# Reshaping a Nanobody Surface Against a DnaA N-Terminal Domain

The target is a bacterial DnaA N-terminal domain-containing protein; DnaA starts chromosome replication in bacteria. The binder is a nanobody, and both chains are numbered sequentially along the sequences shown.

Target sequence: MPNKTKTASGGKEGALWELQRVLSTEFSKYVLAHPELDVQIPDGAQIVFHMEDNPEFNRWARKVAHSQMAKNQPMIVIKVAGLSPVPPSRLINPQVDLSPAT

Starting nanobody sequence: QVQLAETGGGLVQPGGARTLSCAASESVRSMELIGWYRQAPGKPRELVAEISKGGDLEYGDSLKGRFTISRDNAANTVNLQMNNLAPEDTALYYCNALVELRFFSFDYWGQGTQVTVSS

Backbone model:
Amino acid sequence: MPNKTKTASGGKEGALWELQRVLSTEFSKYVLAHPELDVQIPDGAQIVFHMEDNPEFNRWARKVAHSQMAKNQPMIVIKVAGLSPVPPSRLINPQVDLSPAT
Amino acid sequence: QVQLAETGGGLVQPGGARTLSCAASESVRSMELIGWYRQAPGKPRELVAEISKGGDLEYGDSLKGRFTISRDNAANTVNLQMNNLAPEDTALYYCNALVELRFFSFDYWGQGTQVTVSS
């Protein structure tokens, strides 16, 4: 069985860390739009994400958090159903000039 | 507020066996996850075993085959049977529960019970 404590070099664990980074970024954006949630998150809490259809990520994320937490640090789990599609570009009528230099 | 109380720790000889028990102030059946972690001095806290609400089991990598977790709904406890104990199993063993609250799920921890494997 693979050793779950190995540091990823860009394989499966690298994809798990990338998903964690994306979820953290999206949650920060969500909280900025919903400031009432900030008051309900315990100060200093470790935030851990849980994605409904990704049990491998869920087990990994919780284990990593517990290995890194201070003994008395609270941990909360934020459940998400998934990620919305990336929105379209916000550029309006970009002017692209591909002409060679004269 | 969920309270967790561990019992069953103590000194044990190498190759010996021991059962740890975690009593909970709320129904263990209703918890999203409940189980055991351990921490040896100078080492990070690691998963030993846990049970999901749906009954799925997970064990720490080096521990399967020697350790067995079970939930006793009648006693409202979660038990860890440890067999063939070795000095590297010496650690403070914590009960842990993940409980669903209104806006998020929250981790609760017991105070821990020490298991010491001599020699």
């Amino acid at each position: 069985m693979p050793n779950k404590t190995k540091t990823a070099s860009g394989g499966k664990e690298g994809a798990l860390w990338e998903l964690q980074r994306v979820l953290s970024t999206e949650f920060s954006k969500y909280v900025l739009a919903h400031p009432e949630l900030d008051v309900q998150i315990p100060d200093g809490a470790q935030i851990v994400f849980h994605m409904e259809d990704n049990p491998e990520f869920n087990r990994w994320a919780r284990k990593v958090a517990h290995s890194q937490m201070a003994k008395n640090q609270p941990m909360i789990v934020i459940k998400v159903a998934g990620l919305s599609p990336v929105p379209p570009s916000r550029l309006i009528n970009p002017q692209v000039d591909l002409s060679p230099a004269t | 507020q969920v309270q967790l109380a561990e019992t069953g720790g103590g000194l044990v000889q190498p190759g010996g066996a021991r059962t740890l028990s975690c009593a909970a102030s709320e129904s263990v059946r209703s918890m999203e996850l409940i189980g055991w972690y351990r921490q040896a001095p100078g080492k990070p806290r690691e998963l030993v075993a846990e049970i999901s609400k749906g009954g799925d089991l997970e064990y720490g990598d080096s521990l399967k085959g020697r350790f067995t977790i079970s939930r006793d709904n009648a006693a409202n406890t979660v038990n860890l049977q440890m067999n063939n104990l070795a000095p590297e199993d010496t650690a403070l063993y914590y009960c842990n529960a993940l409980v669903e609250l209104r806006f998020f799920s929250f981790d609760y921890w017991g105070q821990g019970t020490q298991v010491t494997v001599s020699s």

Structures and outcomes alike are computed from modelled interfaces, not measured in experiments.

The target site combines a basic helical face with a greasy strand. On the helices, Arg59, Arg62 and His66 offer charge and hydrogen bonding, with Gln40 nearby. Along the strand, Met75, Ile76 and Val77 offer nonpolar surface, and Lys79 adds a positive charge. In the starting model, the binder's Glu50 and Glu58 pair with Arg62 and Arg59, while Glu32 and Glu100 both pair with Lys79. Its long CDR3 loop covers the strand: Leu98, Phe103, Phe104 and Phe106 supply nonpolar contacts, Ser105 makes a backbone hydrogen bond with Val77, and Asp107 reaches Arg62, His66 and Met75.

1. N96Y replaces a CDR3 asparagine that hydrogen-bonds to the target's Arg62. Relative to the best design so far, here the starting design, is the mutant a tighter or a looser binder of the target? Looser, by prediction, so Asn96 stays. The model gives no reliable picture of Tyr96's contacts. One possible reason is size: tyrosine is much bulkier than asparagine and may not fit here.

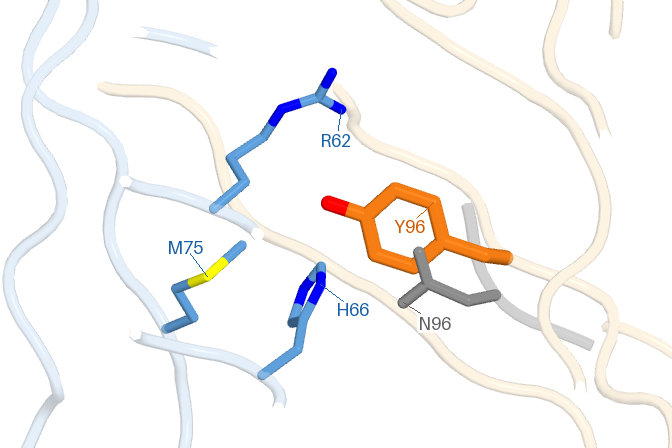
Close-up of N96Y with the target's Arg62, His66 and Met75; the old side chain is gray, the new one orange and the target's residues blue. In every panel, a dashed line is a polar contact in that particular model; some don't hold up in repeat predictions, and the text doesn't count them.

2. E32D shortens an acidic CDR1 side chain that forms a salt bridge with the target's Lys79. Does the mutant represent an improvement in binding to the target? No, a predicted regression, and Glu32 is kept. The new contacts cannot be read with confidence. Aspartate keeps the negative charge but is shorter, so it probably reaches Lys79 less well.

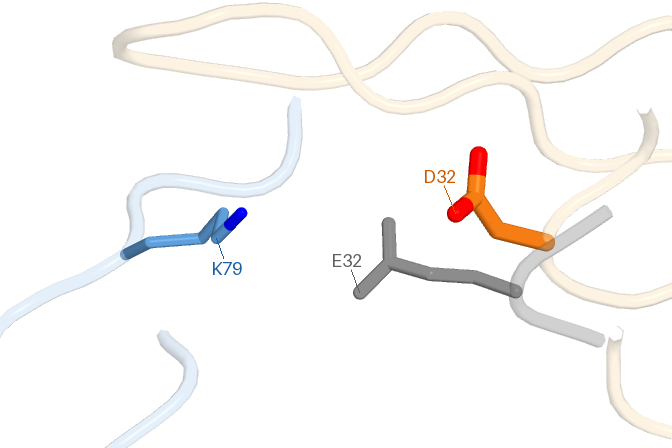
Close-up of E32D with the target's Lys79.

3. D107E lengthens an acidic CDR3 side chain. Asp107 forms a salt bridge with the target's Arg62, hydrogen-bonds to His66, touches Met75 and pairs with it backbone to backbone. Is it true that this replacement would leave binding to the target unaffected? No, binding is predicted to rise, and Glu107 is carried forward. It keeps all of those interactions and adds contact with the side of His66, although Tyr37 loses its hydrogen bond to His66 and Leu98 its contact with Arg62. The longer side chain likely covers His66 better without giving up its charge.

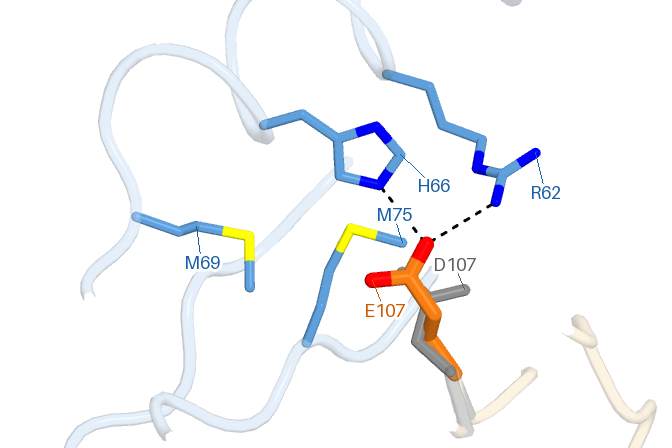
Close-up of D107E with the target's Arg62, His66, Met69 and Met75.

4. F104N puts a polar side chain in place of a CDR3 phenylalanine that rests against the target's Ile76. Relative to the best design so far, is the mutant a tighter or a looser binder? Much looser, the prediction says, and Phe104 remains. No dependable contacts can be assigned to Asn104. Asparagine is smaller and polar, and so presumably a poor partner for a nonpolar isoleucine.

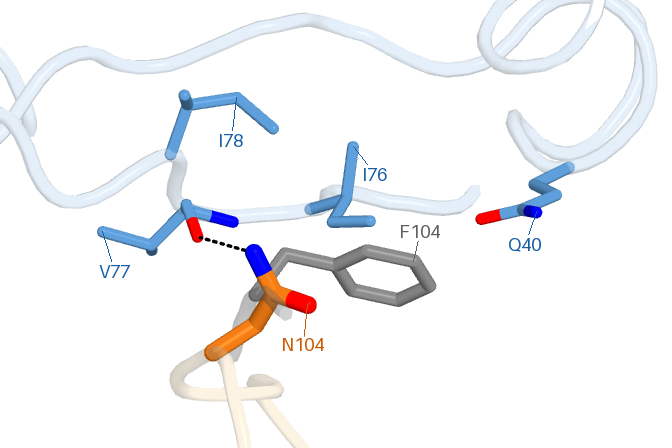
Close-up of F104N with the target's Gln40, Ile76, Val77 and Ile78.

5. E100K reverses the charge of a CDR3 residue that forms a salt bridge with the target's Lys79. Does the mutant represent an improvement in binding? No, a large predicted regression, so Glu100 stays. The modelled position of Lys100 is too uncertain to interpret, but the charges suggest a reason: a lysine facing Lys79 would bring repulsion where there was attraction.

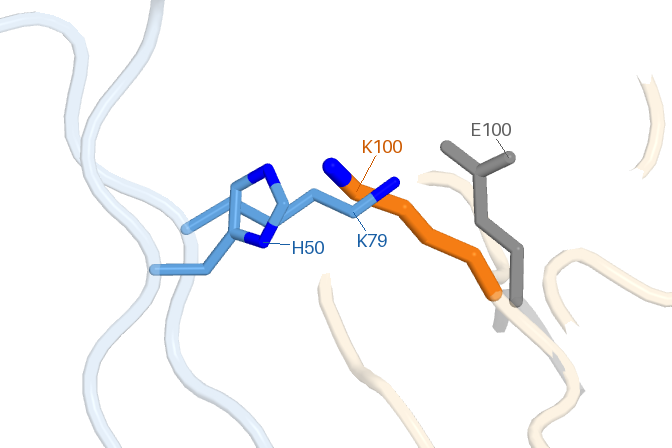
Close-up of E100K, laid onto the earlier design's pose, with the target's His50 and Lys79.

6. F106N removes an aromatic CDR3 side chain that sits against the target's Pro74 and Ile76. Is it true that this replacement would leave binding unaffected? No, binding is predicted to drop, and Phe106 is retained. What Asn106 touches is unclear. A small polar group likely makes a weaker partner for proline and isoleucine than an aromatic ring does.

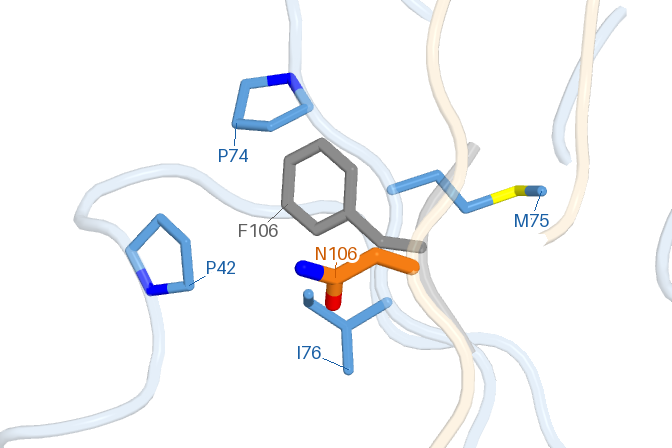
Close-up of F106N with the target's Pro42, Pro74, Met75 and Ile76.

7. L98F swaps one nonpolar CDR3 side chain for a larger one. Leu98 lies against the target's Val77. Relative to the best design so far, is the mutant a tighter or a looser binder? Far looser, as modelled, and Leu98 is kept. The contacts of Phe98 are not resolved with confidence, so they do not explain the result. Since both side chains are nonpolar, the larger size of phenylalanine is the likelier problem.

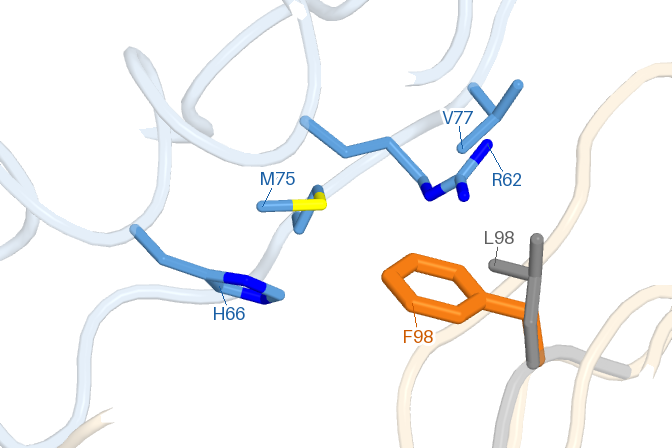
Close-up of L98F with the target's Arg62, His66, Met75 and Val77.

8. F106Y returns to the aromatic residue that touches Pro74 and Ile76, this time adding only a hydroxyl group. Does the mutant represent an improvement in binding to the target? Yes, a predicted improvement, and Tyr106 joins Glu107 in the best design so far. Tyr106 keeps both contacts and also reaches the target's Pro42. The retained ring and the wider contact probably both help.

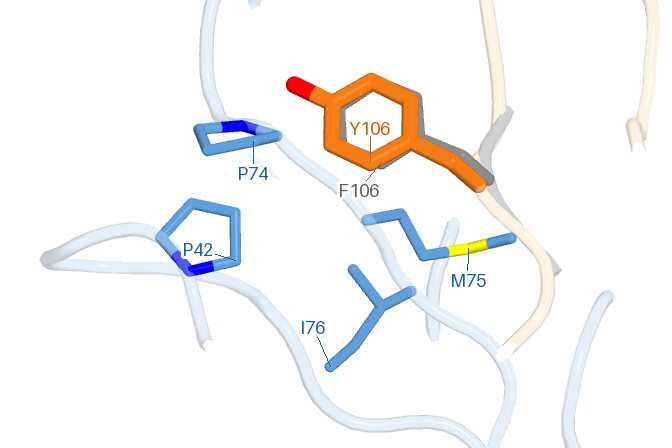
Close-up of F106Y with the target's Pro42, Pro74, Met75 and Ile76.

9. E107Y exchanges the acidic side chain at 107 for a large aromatic one. Glu107 has a salt bridge with Arg62, a hydrogen bond to His66, contacts with His66 and Met75, and a backbone pairing with Met75. Is it true that this replacement would leave binding unaffected? No, binding is predicted to drop sharply, and Glu107 stays. The model does not settle where Tyr107 goes. A tyrosine cannot replace the salt bridge with Arg62, which may account for part of the loss in this design, where position 96 is still asparagine.

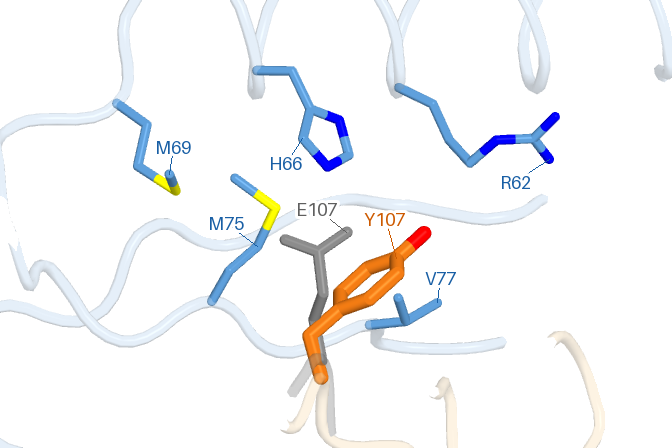
Close-up of E107Y with the target's Arg62, His66, Met69, Met75 and Val77.

10. F104L trades an aromatic side chain for a smaller nonpolar one at a position that now touches Gln40 and Ile76 of the target. Relative to the best design so far, is the mutant a tighter or a looser binder? Much looser, by prediction, so Phe104 remains. Leu104 still meets Ile76 but loses Gln40. Being nonpolar is apparently not enough here; the breadth of the phenylalanine ring seems to matter too.

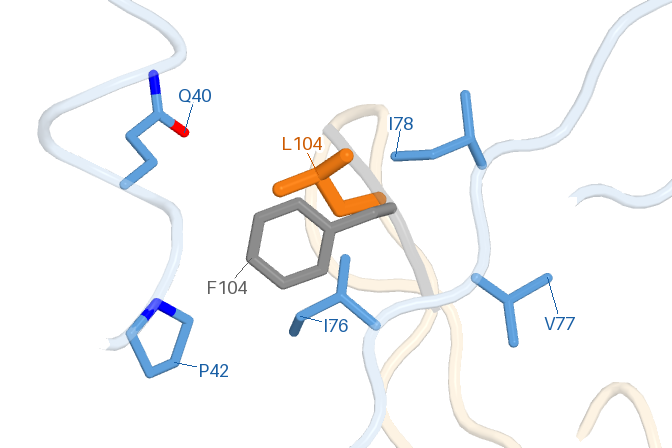
Close-up of F104L with the target's Gln40, Pro42, Ile76, Val77 and Ile78.

11. S105T adds one methyl group to a CDR3 residue whose backbone hydrogen-bonds with the backbone of Val77. Does the mutant represent an improvement in binding? No; predicted binding is neither better nor worse, and Ser105 is kept. Thr105 preserves the backbone bond and adds side-chain contact with Val77. Elsewhere, Glu58 gains a salt bridge with Arg59, Leu98 touches Arg62 and Phe104 touches Ile41, while Phe103 loses Leu37. These extra contacts bring no predicted gain, and the model does not show why.

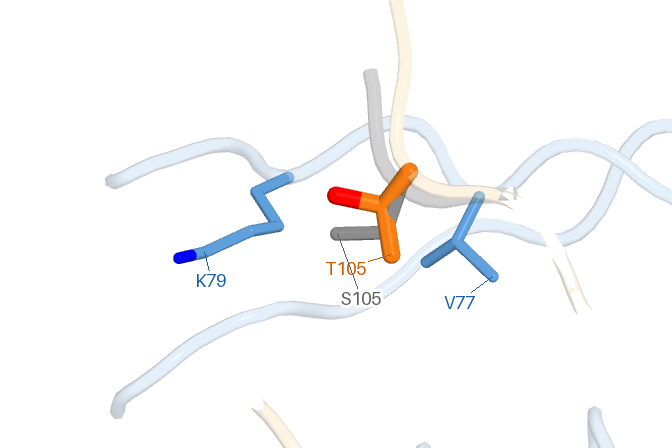
Close-up of S105T with the target's Val77 and Lys79.

12. E107G strips the side chain from position 107, where Glu107 engages Arg62, His66 and Met75. Is it true that this replacement would leave binding to the target unaffected? No, binding is predicted to fall steeply, and Glu107 stays. The pose around Gly107 is not trustworthy, but glycine has no side chain with which to hold Arg62 or cover His66, which is a likely reason for the loss.

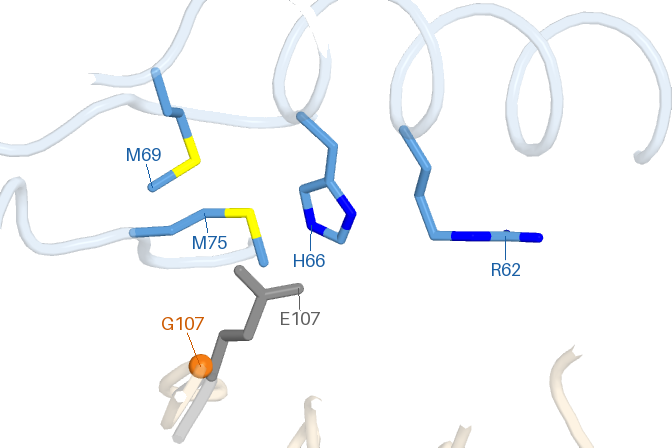
Close-up of E107G with the target's Arg62, His66, Met69 and Met75.

13. N96S places a smaller polar residue where Asn96 hydrogen-bonds to Arg62. Relative to the best design so far, is the mutant a tighter or a looser binder? Tighter, the model predicts, and Ser96 is carried forward with Tyr106 and Glu107. Ser96 itself has no lasting contact with the target. Instead, Pro44 gains contact with Ser67, and Phe104 with Ile41 and Ile78. A smaller side chain at 96 may let its neighbours settle better, though the contacts do not prove it.

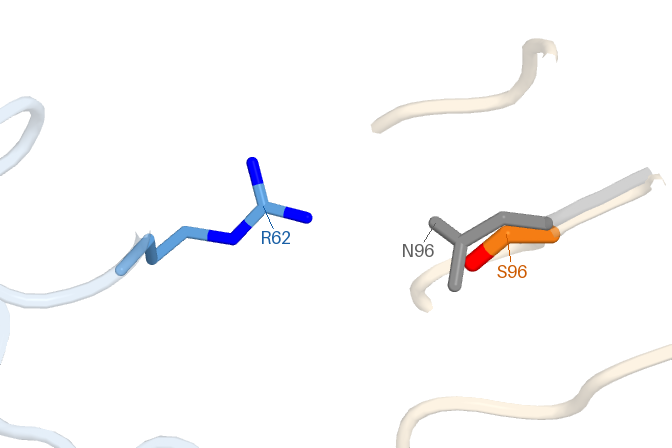
Close-up of N96S with the target's Arg62.

14. E107Y is tried again, now with Ser96 in place. Glu107 still has its salt bridge with Arg62, its hydrogen bond to His66 and its contacts with His66 and Met75. Does the mutant represent an improvement in binding to the target? Yes, a predicted improvement, and Tyr107 joins Ser96 and Tyr106. Tyr107 covers His66, Met75 and Val77 and keeps the backbone pairing with Met75. Glu58 gains a salt bridge with Arg62 and Trp109 touches Met69, while Tyr37 loses a hydrogen bond to Arg62. The only difference from the earlier background is Ser96 instead of Asn96, so the value of tyrosine here depends on position 96, perhaps because serine leaves more room.

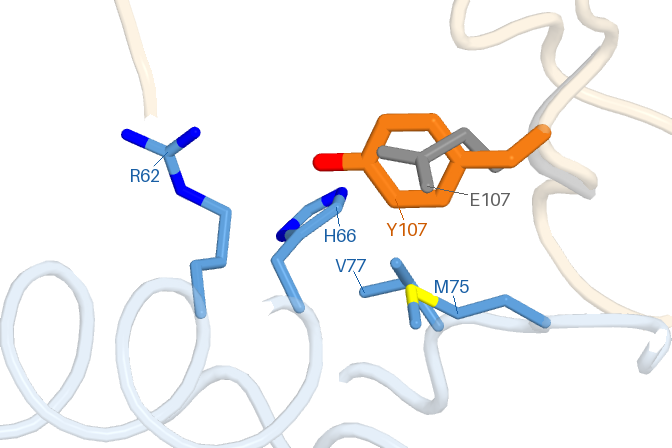
Close-up of E107Y with the target's Arg62, His66, Met75 and Val77.

15. F103Y adds a hydroxyl group to a CDR3 ring that lies against the target's Leu37 and Gln40. Is it true that this replacement would leave binding unaffected? Yes, essentially unaffected in the prediction, and Phe103 stays. Tyr103 touches the same two residues, so the hydroxyl group appears to add nothing that matters.

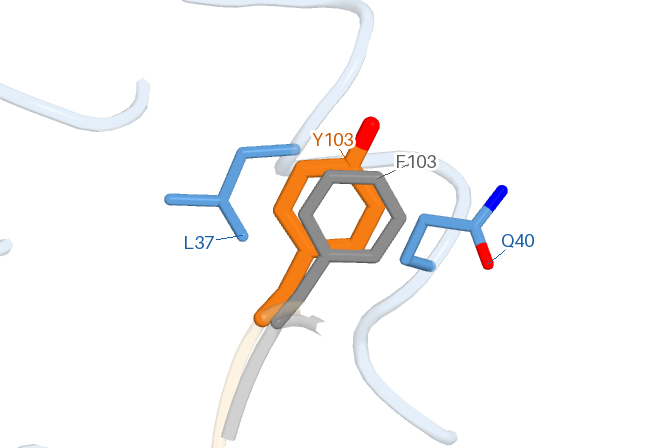
Close-up of F103Y with the target's Leu37 and Gln40.

16. Y107H substitutes a smaller, more polar ring for the tyrosine that covers His66, Met75 and Val77. Relative to the best design so far, is the mutant a tighter or a looser binder? Far looser, by prediction, and Tyr107 is kept. No firm contacts emerge for His107. Histidine offers neither the broad ring surface of tyrosine nor the negative charge of glutamate, which may be why it fails to stand in for either.

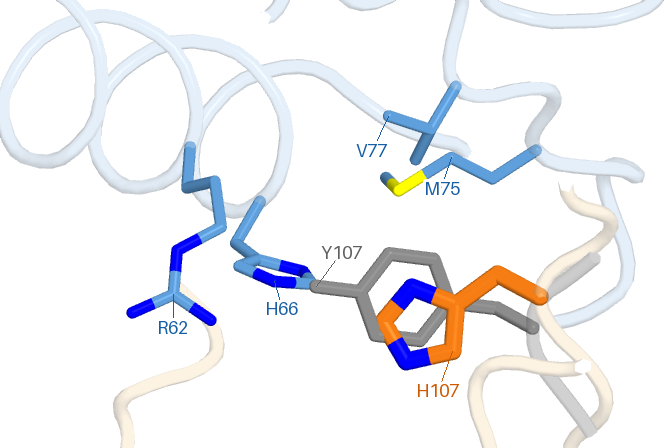
Close-up of Y107H with the target's Arg62, His66, Met75 and Val77.

17. S105M puts a long nonpolar side chain at the position whose backbone bonds with Val77. Does the mutant represent an improvement in binding? No, a large predicted regression, so Ser105 stays. Met105 keeps the backbone bond and touches Val77 and Lys79, and Glu100 gains a salt bridge with Lys79. However, Glu32 loses its own salt bridge with Lys79, and Tyr106 loses Pro74. The bulk of methionine probably disturbs these neighbours more than its new contacts repay.

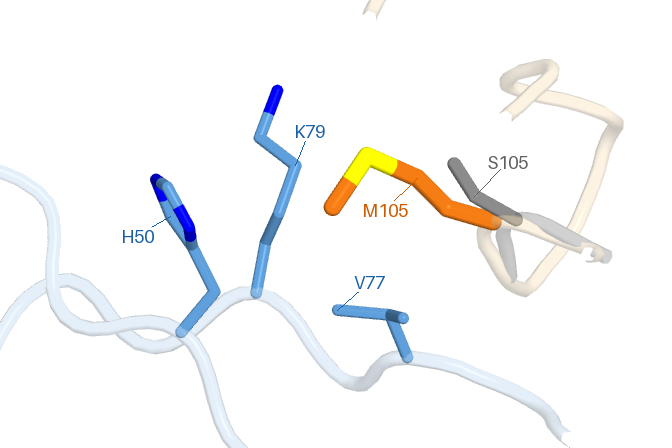
Close-up of S105M with the target's His50, Val77 and Lys79.

The overall best is the mutant reached in paragraph 14, which carries N96S, F106Y and D107Y relative to the start. It is predicted to bind far better than the starting design, though whether it binds in reality is unknown.

Final nanobody sequence: QVQLAETGGGLVQPGGARTLSCAASESVRSMELIGWYRQAPGKPRELVAEISKGGDLEYGDSLKGRFTISRDNAANTVNLQMNNLAPEDTALYYCSALVELRFFSYYYWGQGTQVTVSS

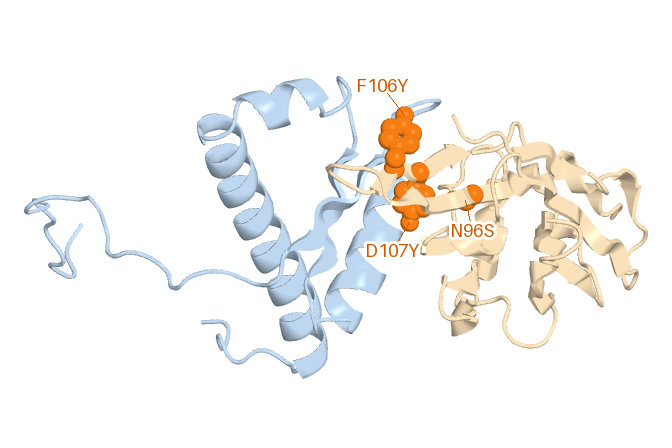
The whole final complex, with the target pale blue, the binder pale orange and the side chains that differ from the start shown as orange spheres.

What does this target want from a binder? The predictions favor a CDR3 that lays aromatic surface along the strand and its edges. Position 104 needs phenylalanine, since both leucine and asparagine cost a great deal. Position 106 needs an aromatic ring, with tyrosine ahead of phenylalanine, while position 103 accepts either. Position 98 suits leucine better than the larger phenylalanine. Position 105 contributes through its backbone and should stay small: threonine is tolerated, methionine is not.

Around the basic residues, the predictions favor acidic side chains of the right length. Glu32 and Glu100 suit Lys79, and shortening the first or reversing the charge of the second is best avoided. Glu50 and Glu58 face Arg59 and Arg62 in the final model, but neither was varied, so their importance is only inferred.

Positions 96 and 107 should be chosen together. Serine is favored at 96 and bulky tyrosine is not. At 107, glutamate improves on aspartate, and tyrosine improves on glutamate only once serine is at 96; glycine and histidine are best avoided. The broader lesson is that a replacement rejected in one background can deserve a second look after a neighbour changes.